The problem at this site is to cover a mostly helical surface where greasy side chains lie among acids, lysines and amides, so burying the former risks stripping water from the latter. The target is a CLIP-associating protein 1-like sequence from birds (Neognathae), and the binder is an antibody Fv. All structures and changes in binding here come from computation, not experiment.

Target: MEPAGMDYFCDQVQQKDVGRRMQVGQELLEYLSDPARSSDLEQDQQRLDKVIDELTGWVNSSNFKVALLGLDVLGAFVDRLSGRFKPYIGTVLLPLIDRMGDAKDQVREQAQNLILKLMDEAAPPM

Starting binder: VH: EVQLQQSGTVLARPGTSVKMSCKASGYKRHLVDIHWVKQRPGQGLEWIGSILTFSGKTNYKQKFKGKAKLTAVTSASTAYMEVNSLTNEDSAVYYCTRAYFSIFGFYWGQGTLVTVSA VL: DIQMTQTTSSLSASLGDRVTIGCRASQDLDDLLNWYQQKPDGAVRLLIYYENFLRSGVPSRFSGSGSGTHFSLTISNLEQEDIGTYFCHQAYSSLWTFGSGTKLEIK

Predicted starting complex, target first:
């Protein structure tokens, strides 16, 4: 059986069910953590753009578990894409800033961690 | 697969210090938040504290403030814990653990056994 | 500090049984409650995170339930490999606390 790829993830991140989002997010974390598994990540730029855009919607979710997982998966994209994540910083920045004011410590801490990660990727090498 | 490799068994005398390590290996780009946990023989898990490796910010359970010191060398993907003024009560297995992103306790080291005896 | 209470310190059951291990928190955790298994050799692994989400690779016979301050880990169809000690853990606060553990033995 072939492992799930971006065709699958692009379709699945659009699901609104909380349980389904939690499962898909965990699958994405595993996929992104292995460059050999995720070799198809950038074959279709429109799919990649759509997946990252949908995950921004997860960060805006009223369900804090979905928001946390969205932050995690975006962080995994930052790690996997490194400098190639730069075009998406503008898209993700406002949801991240909003979550810096979240009532839950875990959401604020994860938003802060992702912002720090993005600043590290945006900074020129010294 | 990410693994946390901890330093080996320590036999120590009372009044001395021990410094142990926790190194992330496998495919990972950075070390973010490392937590340390103590387990005395036949007892449960006791949280010691944590370190956010980018800033060096630490957080300690009150009883371990001044007793344990957490540091990290991010370029080496390694966190350290030093326990000072050792007594028999410090004889334990010490674990490091970290998140897989925000899923806490996802990765655990194998533990470092510290035995303190006169 | 948030207290985590596991009133059952040890539990003996037969292969194929269904067991439930309880955990109570001194305050509402917003389901930021995890379950770990410690094998007899000392190895610790995550089973359940955020109250009821199963870690990838953990058998589906493990499940979590509860909310607020009362939580349960259920193990269906016990197998020999399930021997170990089970800990609940709150990550609601940056000052983590664990339950005292429930040791599971197969008779």
């Amino acid at each position: 059986m072939e492992p799930a790829g971006m065709d699958y993830f692009c379709d699945q991140v659009q699901q609104k069910d909380v349980g389904r989002r939690m499962q898909v997010g965990q699958e994405l974390l595993e996929y992104l953590s292995d460059p050999a598994r995720s070799s198809d990540l950038e074959q279709d730029q429109q799919r990649l753009d759509k997946v990252i855009d949908e995950l921004t919607g997860w960060v805006n979710s009223s369900n804090f578990k979905v928001a946390l997982l969205g932050l995690d998966v975006l962080g995994a994209f930052v790690d996997r894409l490194s400098g190639r994540f730069k075009p998406y910083i503008g898209t993700v920045l406002l949801p991240l800033i909003d979550r810096m004011g979240d009532a839950k410590d875990q959401v604020r801490e994860q938003a802060q961690n992702l912002i720090l990660k993005l600043m590290d990727e945006a900074a020129p090498p010294m | 697969e990410v693994q946390l490799q901890q330093s080996g068994t320590v036999l120590a005398r009372p009044g001395t210090s021990v410094k142990m390590s926790c190194k992330a290996s496998g495919y990972k780009r950075h070390l973010v938040d490392i937590h340390w946990v103590k387990q005395r023989p036949g007892q449960g898990l006791e949280w010691i504290g944590s370190i956010l490796t980018f800033s060096g910010k630490t957080n300690y359970k009150q009883k371990f403030k001044g007793k344990a010191k957490l540091t990290a060398v991010t370029s080496a993907s390694t966190a350290y814990m030093e326990v000072n003024s050792l007594t028999n009560e410090d004889s334990a297995v010490y674990y490091c653990t970290r998140a897989y992103f925000s899923i806490f306790g996802f990765y655990w080291g194998q533990g470092t056994l510290v035995t303190v005896s006169a | 500090d948030i207290q985590m209470t596991q009133t059952t310190s040890s539990l003996s059951a037969s292969l194929g049984d269904r067991v439930t291990i309880g955990c109570r928190a001194s305050q509402d955790l917003d389901d930021l409650l995890n379950w770990y298994q410690q094998k007899p050799d000392g190895a610790v692994r995550l089973l359940i995170y955020y109250e009821n989400f199963l870690r990838s690779g953990v058998p589906s016979r493990f499940s979590g339930s509860g909310s607020g301050t009362h939580f349960s880990l259920t193990i269906s169809n016990l197998e020999q490999e399930d021997i170990g000690t089970y800990f609940c853990h709150q990550a609601y606060s940056s000052l983590w606390t664990f339950g005292s553990g429930t040791k599971l033995e197969i008779k």

H: and L: mark the heavy and light chains, each numbered sequentially, and target residues have no prefix. The parent is the best design so far.

The first design combines H:R29K, H:Y100D and L:Y50N. In the parent, H:R29 grazes D79 and S82, H:Y100 lies against L29 and hydrogen-bonds to S33 and nearby backbone, and L:Y50 rests on M22 and K65. Predicted binding is greatly reduced. The complex cannot be modelled reliably, so contacts explain nothing, though trading two interface rings for small polar groups is a plausible cause.

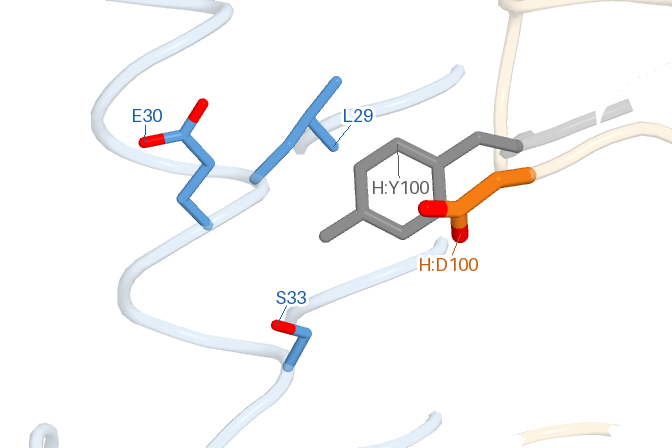
H:Y100D beside L29, E30 and S33, with the old side chain gray, the new one orange and target residues blue. Throughout, dashed lines are the polar contacts of just the one model drawn; only those that persist from model to model count as bonds in the text.

Next come H:R29F and H:Y100S, at the same heavy-chain sites, with L:D31E, where the aspartate pairs with K65. Predicted affinity falls. L:E31 keeps the salt bridge, but neither new heavy-chain residue holds a contact. Serine, like aspartate, is probably too short to stand in for H:Y100.

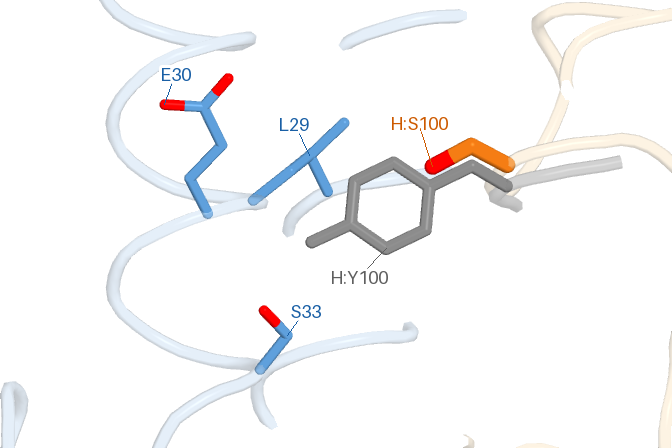
H:Y100S with L29, E30 and S33.

H:L31F, H:L52F and L:W96Y change residues that do little, apart from H:L52 brushing N113. Computed binding goes up, and this becomes the parent. The pose shifts, H:F31 settles on K117 and D120, H:F52 covers N113 and L116, and L:Y96 just reaches Q106. The phenylalanines likely bury surface that the leucines missed, although no edit is tested alone.

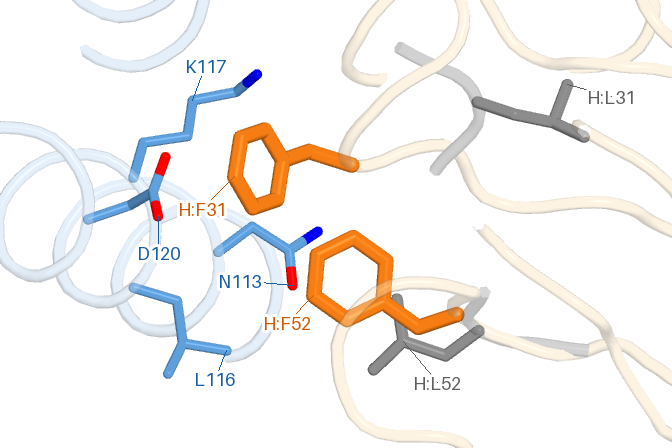
H:L52F and H:L31F with N113, L116, K117 and D120.

The following design carries H:I103P, L:D31G and L:S56N. H:I103 has no stable partner, L:D31 pairs with K65, and L:S56 now only skims E30. The combination is predicted to stabilize the complex, and all three edits are carried forward. L:N56 hydrogen-bonds to Q26 and the Q23 backbone, H:P103 sits lightly by D72, and L:Y50 regains K65 as the salt bridge disappears. An amide suits a glutamine neighbour because both donate and accept hydrogen bonds, while proline may stiffen CDR-H3.

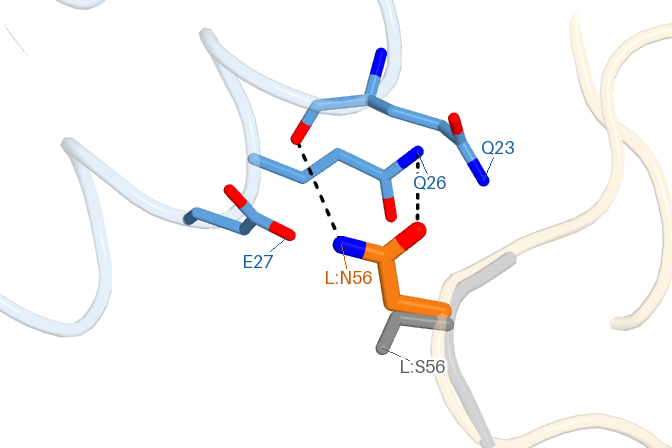
L:S56N with Q23, Q26 and E27, the old binder laid onto the new pose.

Now take H:F31Y, H:F101E and L:D30G. In this parent H:F31 only grazes K117, H:F101 nestles among D72, G75, N113 and K117, and L:D30 lies on F64 while pairing with K104. Predicted affinity falls sharply. H:Y31 gains a hydrogen bond to D120, but L:G30 loses the salt bridge and H:E101 ends up near D79. Exchanging a well-packed ring for an acid beside another acid is the likeliest cost.

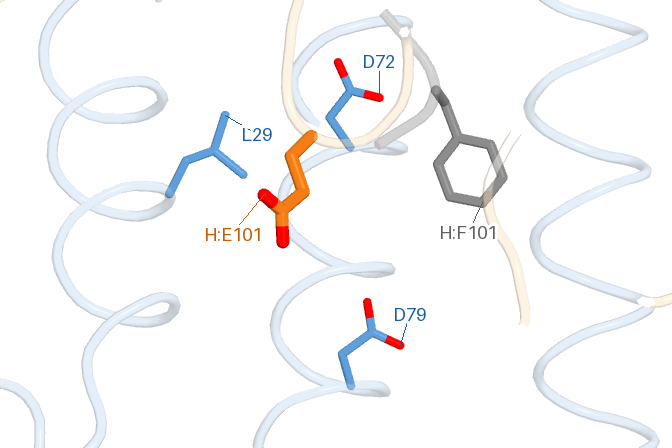
H:F101E with L29, D72 and D79, the old binder laid onto the new pose.

H:Y27L, H:F54K and H:F106K replace rings that rest, respectively, on S33 and D79, on L116 and D120, and on Q26. Computed binding goes down. H:L27 loses touch with the target, while H:K54 pairs with D120 and H:K106 with E30. Exposed salt bridges compete with water, so they may not repay the lost packing.

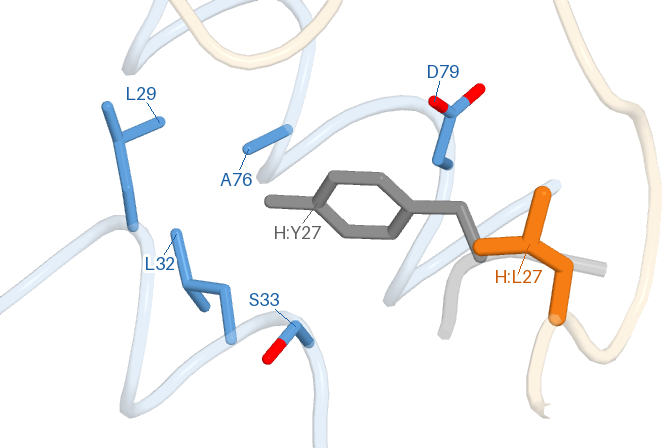
H:Y27L with L29, L32, S33, A76 and D79.

In the light chain, L:D30T alters the partner of F64 and K104, L:R55N a residue grazing Q26, and L:S93G one grazing D105 and Q106. The set is predicted to destabilize the complex severely. L:T30 keeps only F64, the other two make no lasting contact, and the pose moves, pulling L:Y50 off K65. Altered loop shapes could be responsible, but the contacts single out no edit.

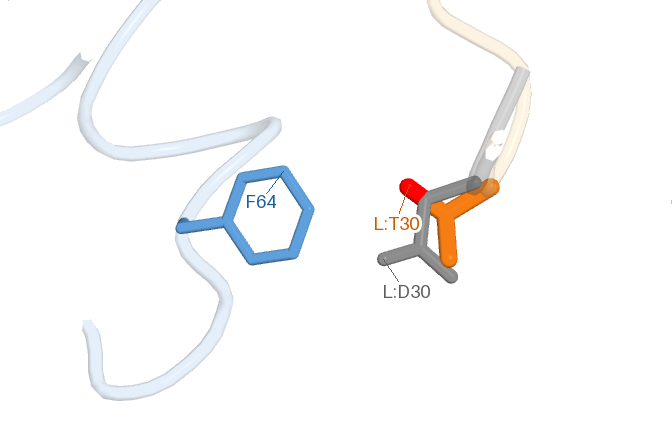
L:D30T with F64, the old binder laid onto the new pose.

Another design joins H:F101L, at the ring over D72 and G75, with L:F53Y, which sits on V18 and M22, and L:N56S, at the amide holding Q23 and Q26. Predicted binding is reduced. H:L101 touches D72 and Q110 but gives up G75, N113 and K117. L:Y53 loses V18, and L:S56 lets go of Q23 while reaching E30. Leucine seems unable to span the gap between helices as phenylalanine does, though all three edits may contribute.

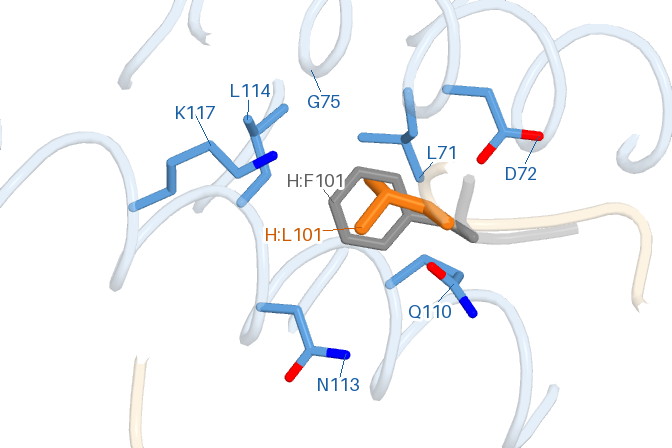
H:F101L with L71, D72, G75, Q110, N113, L114 and K117.

With H:F31V, H:S102G and L:D30S, the contacts involved are a light touch on K117, a backbone hydrogen bond to D72, and the grip on F64 and K104. Predicted binding is essentially unchanged, so the parent stays. H:V31 leans on K117, H:G102 remains near D72, and L:S30 keeps F64 without the salt bridge. Losing the K104 pairing therefore seems insufficient to explain the designs containing L:D30G and L:D30T.

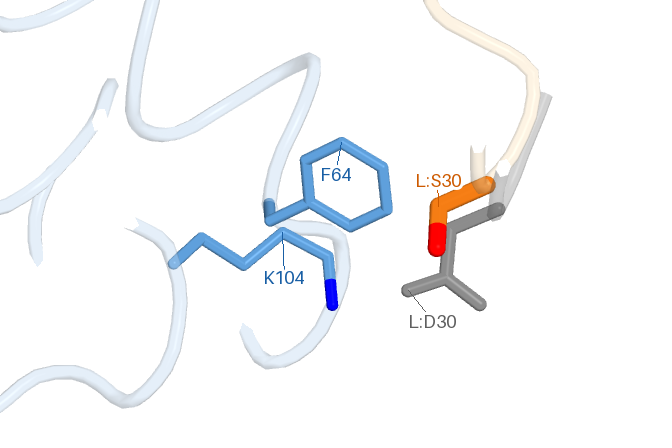
L:D30S with F64 and K104.

Then come H:F54N, L:N56Y and L:A91Y, where the parent covers L116 and D120, hydrogen-bonds to Q23 and Q26, and brushes Q106. Computed binding goes down steeply. In a shifted pose, H:N54 has no partner, L:Y56 lies on E30 without the hydrogen bonds, and L:Y91 still scarcely meets Q106. As with the earlier lysine and serine at these sites, leaving L116 and Q23 probably matters.

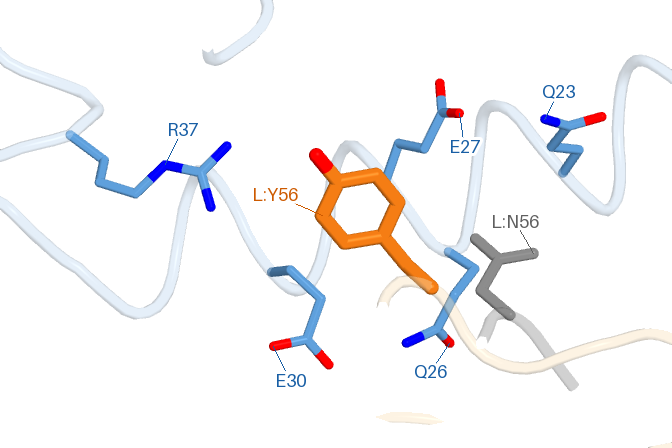
L:N56Y with Q23, Q26, E27, E30 and R37.

H:Y27I, H:S102W and L:L54Y replace the ring on S33 and D79, the serine bonded to D72, and a leucine grazing Q26. Predicted affinity falls. H:I27 disengages as leucine did, H:W102 trades D72 for L29, and L:Y54 makes a backbone hydrogen bond to Q26. Since glycine was tolerated at H:102, bulk there is a suspect, alongside the missing tyrosine.

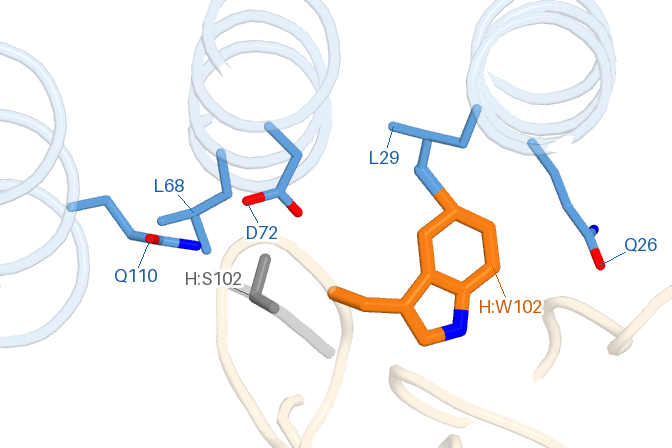
H:S102W with Q26, L29, L68, D72 and Q110.

Consider H:F101I, H:F106Y and L:Y49R. H:F101 bridges D72 and N113, H:F106 rests on Q26, and framework residue L:Y49 covers M22 and hydrogen-bonds to Q26. A large drop in binding is predicted. H:I101 only skims D72, L:R49 only skims L69, and H:Y106 bonds to E30. Every replacement of H:F101 has accompanied a loss, which suggests that its broad, flat shape matters.

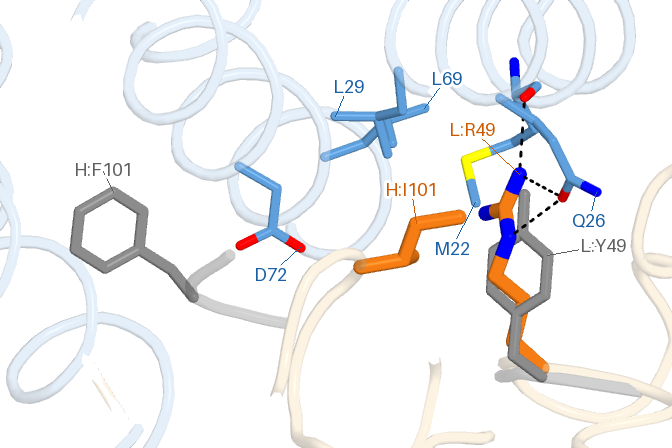
H:F101I and L:Y49R with M22, Q26, L29, L69 and D72, the old binder laid onto the new pose.

H:D33R, H:F104L and L:A91V act on an aspartate brushing N113, a ring now without a steady partner, and an alanine brushing Q106. Predicted binding is improved, making this the parent. H:R33 forms a salt bridge with E109 and H:F31 gains N113, while H:L104 and L:V91 make only glancing contact. The charge reversal may help by removing an acid near E109 and supplying a partner for it, at no apparent cost in packing.

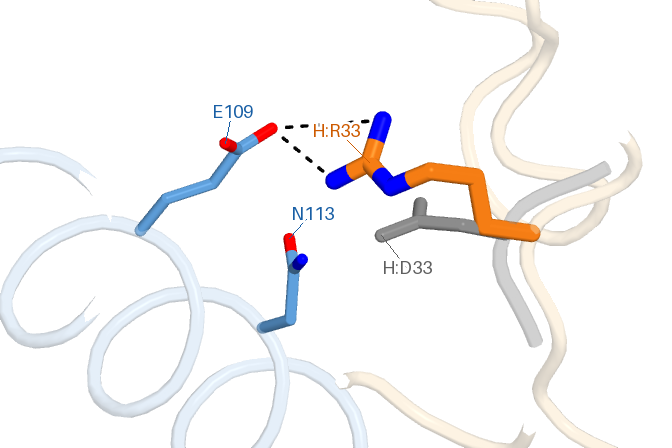
H:D33R with E109 and N113.

H:R33P, L:Y49L and L:Y92W change that E109 partner, the tyrosine on M22 and Q26, and a tyrosine grazing Q106. Computed binding holds about level, and the parent is kept. H:P33 and L:L49 have no lasting contacts, L:W92 skims D105 and Q106, and L:F53 picks up G19. The contacts do not explain this tolerance well. The earlier gain may owe more to removing H:D33, or to the accompanying edits, than to the salt bridge.

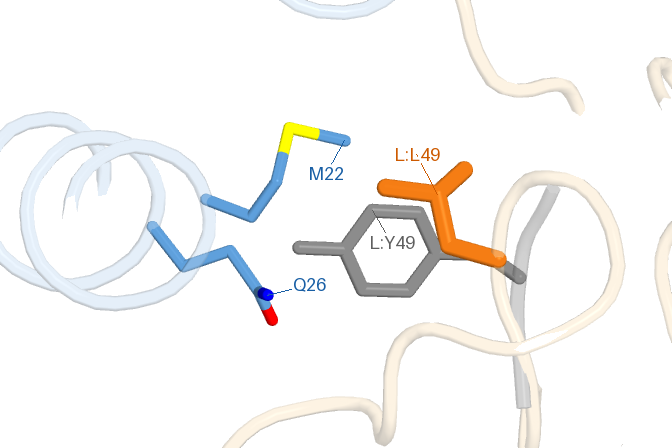
L:Y49L with M22 and Q26.

The best design overall carries H:L31F, H:D33R, H:L52F, H:I103P, H:F104L, L:D31G, L:S56N, L:A91V and L:W96Y. Its predicted binding is far better than that of the start, and its interface is modelled with confidence.

Best design: VH: EVQLQQSGTVLARPGTSVKMSCKASGYKRHFVRIHWVKQRPGQGLEWIGSIFTFSGKTNYKQKFKGKAKLTAVTSASTAYMEVNSLTNEDSAVYYCTRAYFSPLGFYWGQGTLVTVSA VL: DIQMTQTTSSLSASLGDRVTIGCRASQDLDGLLNWYQQKPDGAVRLLIYYENFLRNGVPSRFSGSGSGTHFSLTISNLEQEDIGTYFCHQVYSSLYTFGSGTKLEIK

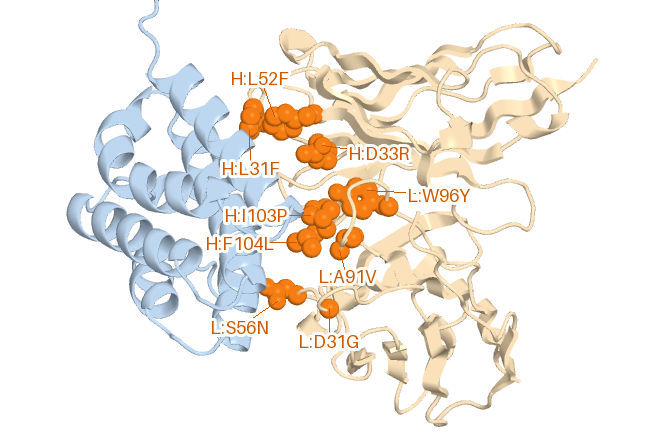
The whole final complex, with the target pale blue, the binder pale orange and side chains that differ from the start as orange spheres.

Bearing in mind that the edits always came in groups, the predictions favor aromatic coverage of these helices. H:101 wants phenylalanine between the L71 to G75 stretch and the Q110 to L114 stretch, with a small residue at H:102 next to D72. Tyrosines suit H:27, against D79 and R80, and H:100, against L29 and A76. Phenylalanines at H:52 and H:54 cover N113, L116 and D120, with a nonpolar residue at H:31 on K117. On the light chain, the favored arrangement has L:Y50 and L:F53 around M22 and asparagine at L:56 bonding to Q23 and Q26.

The salt bridges to K65, K104 and E109 each appear dispensable in some combination, as does the ring of L:Y49. The predictions argue against acids near D72 and D79, bulk at H:102, and exchanging the main packing rings for shorter or charged side chains, even when a new salt bridge results.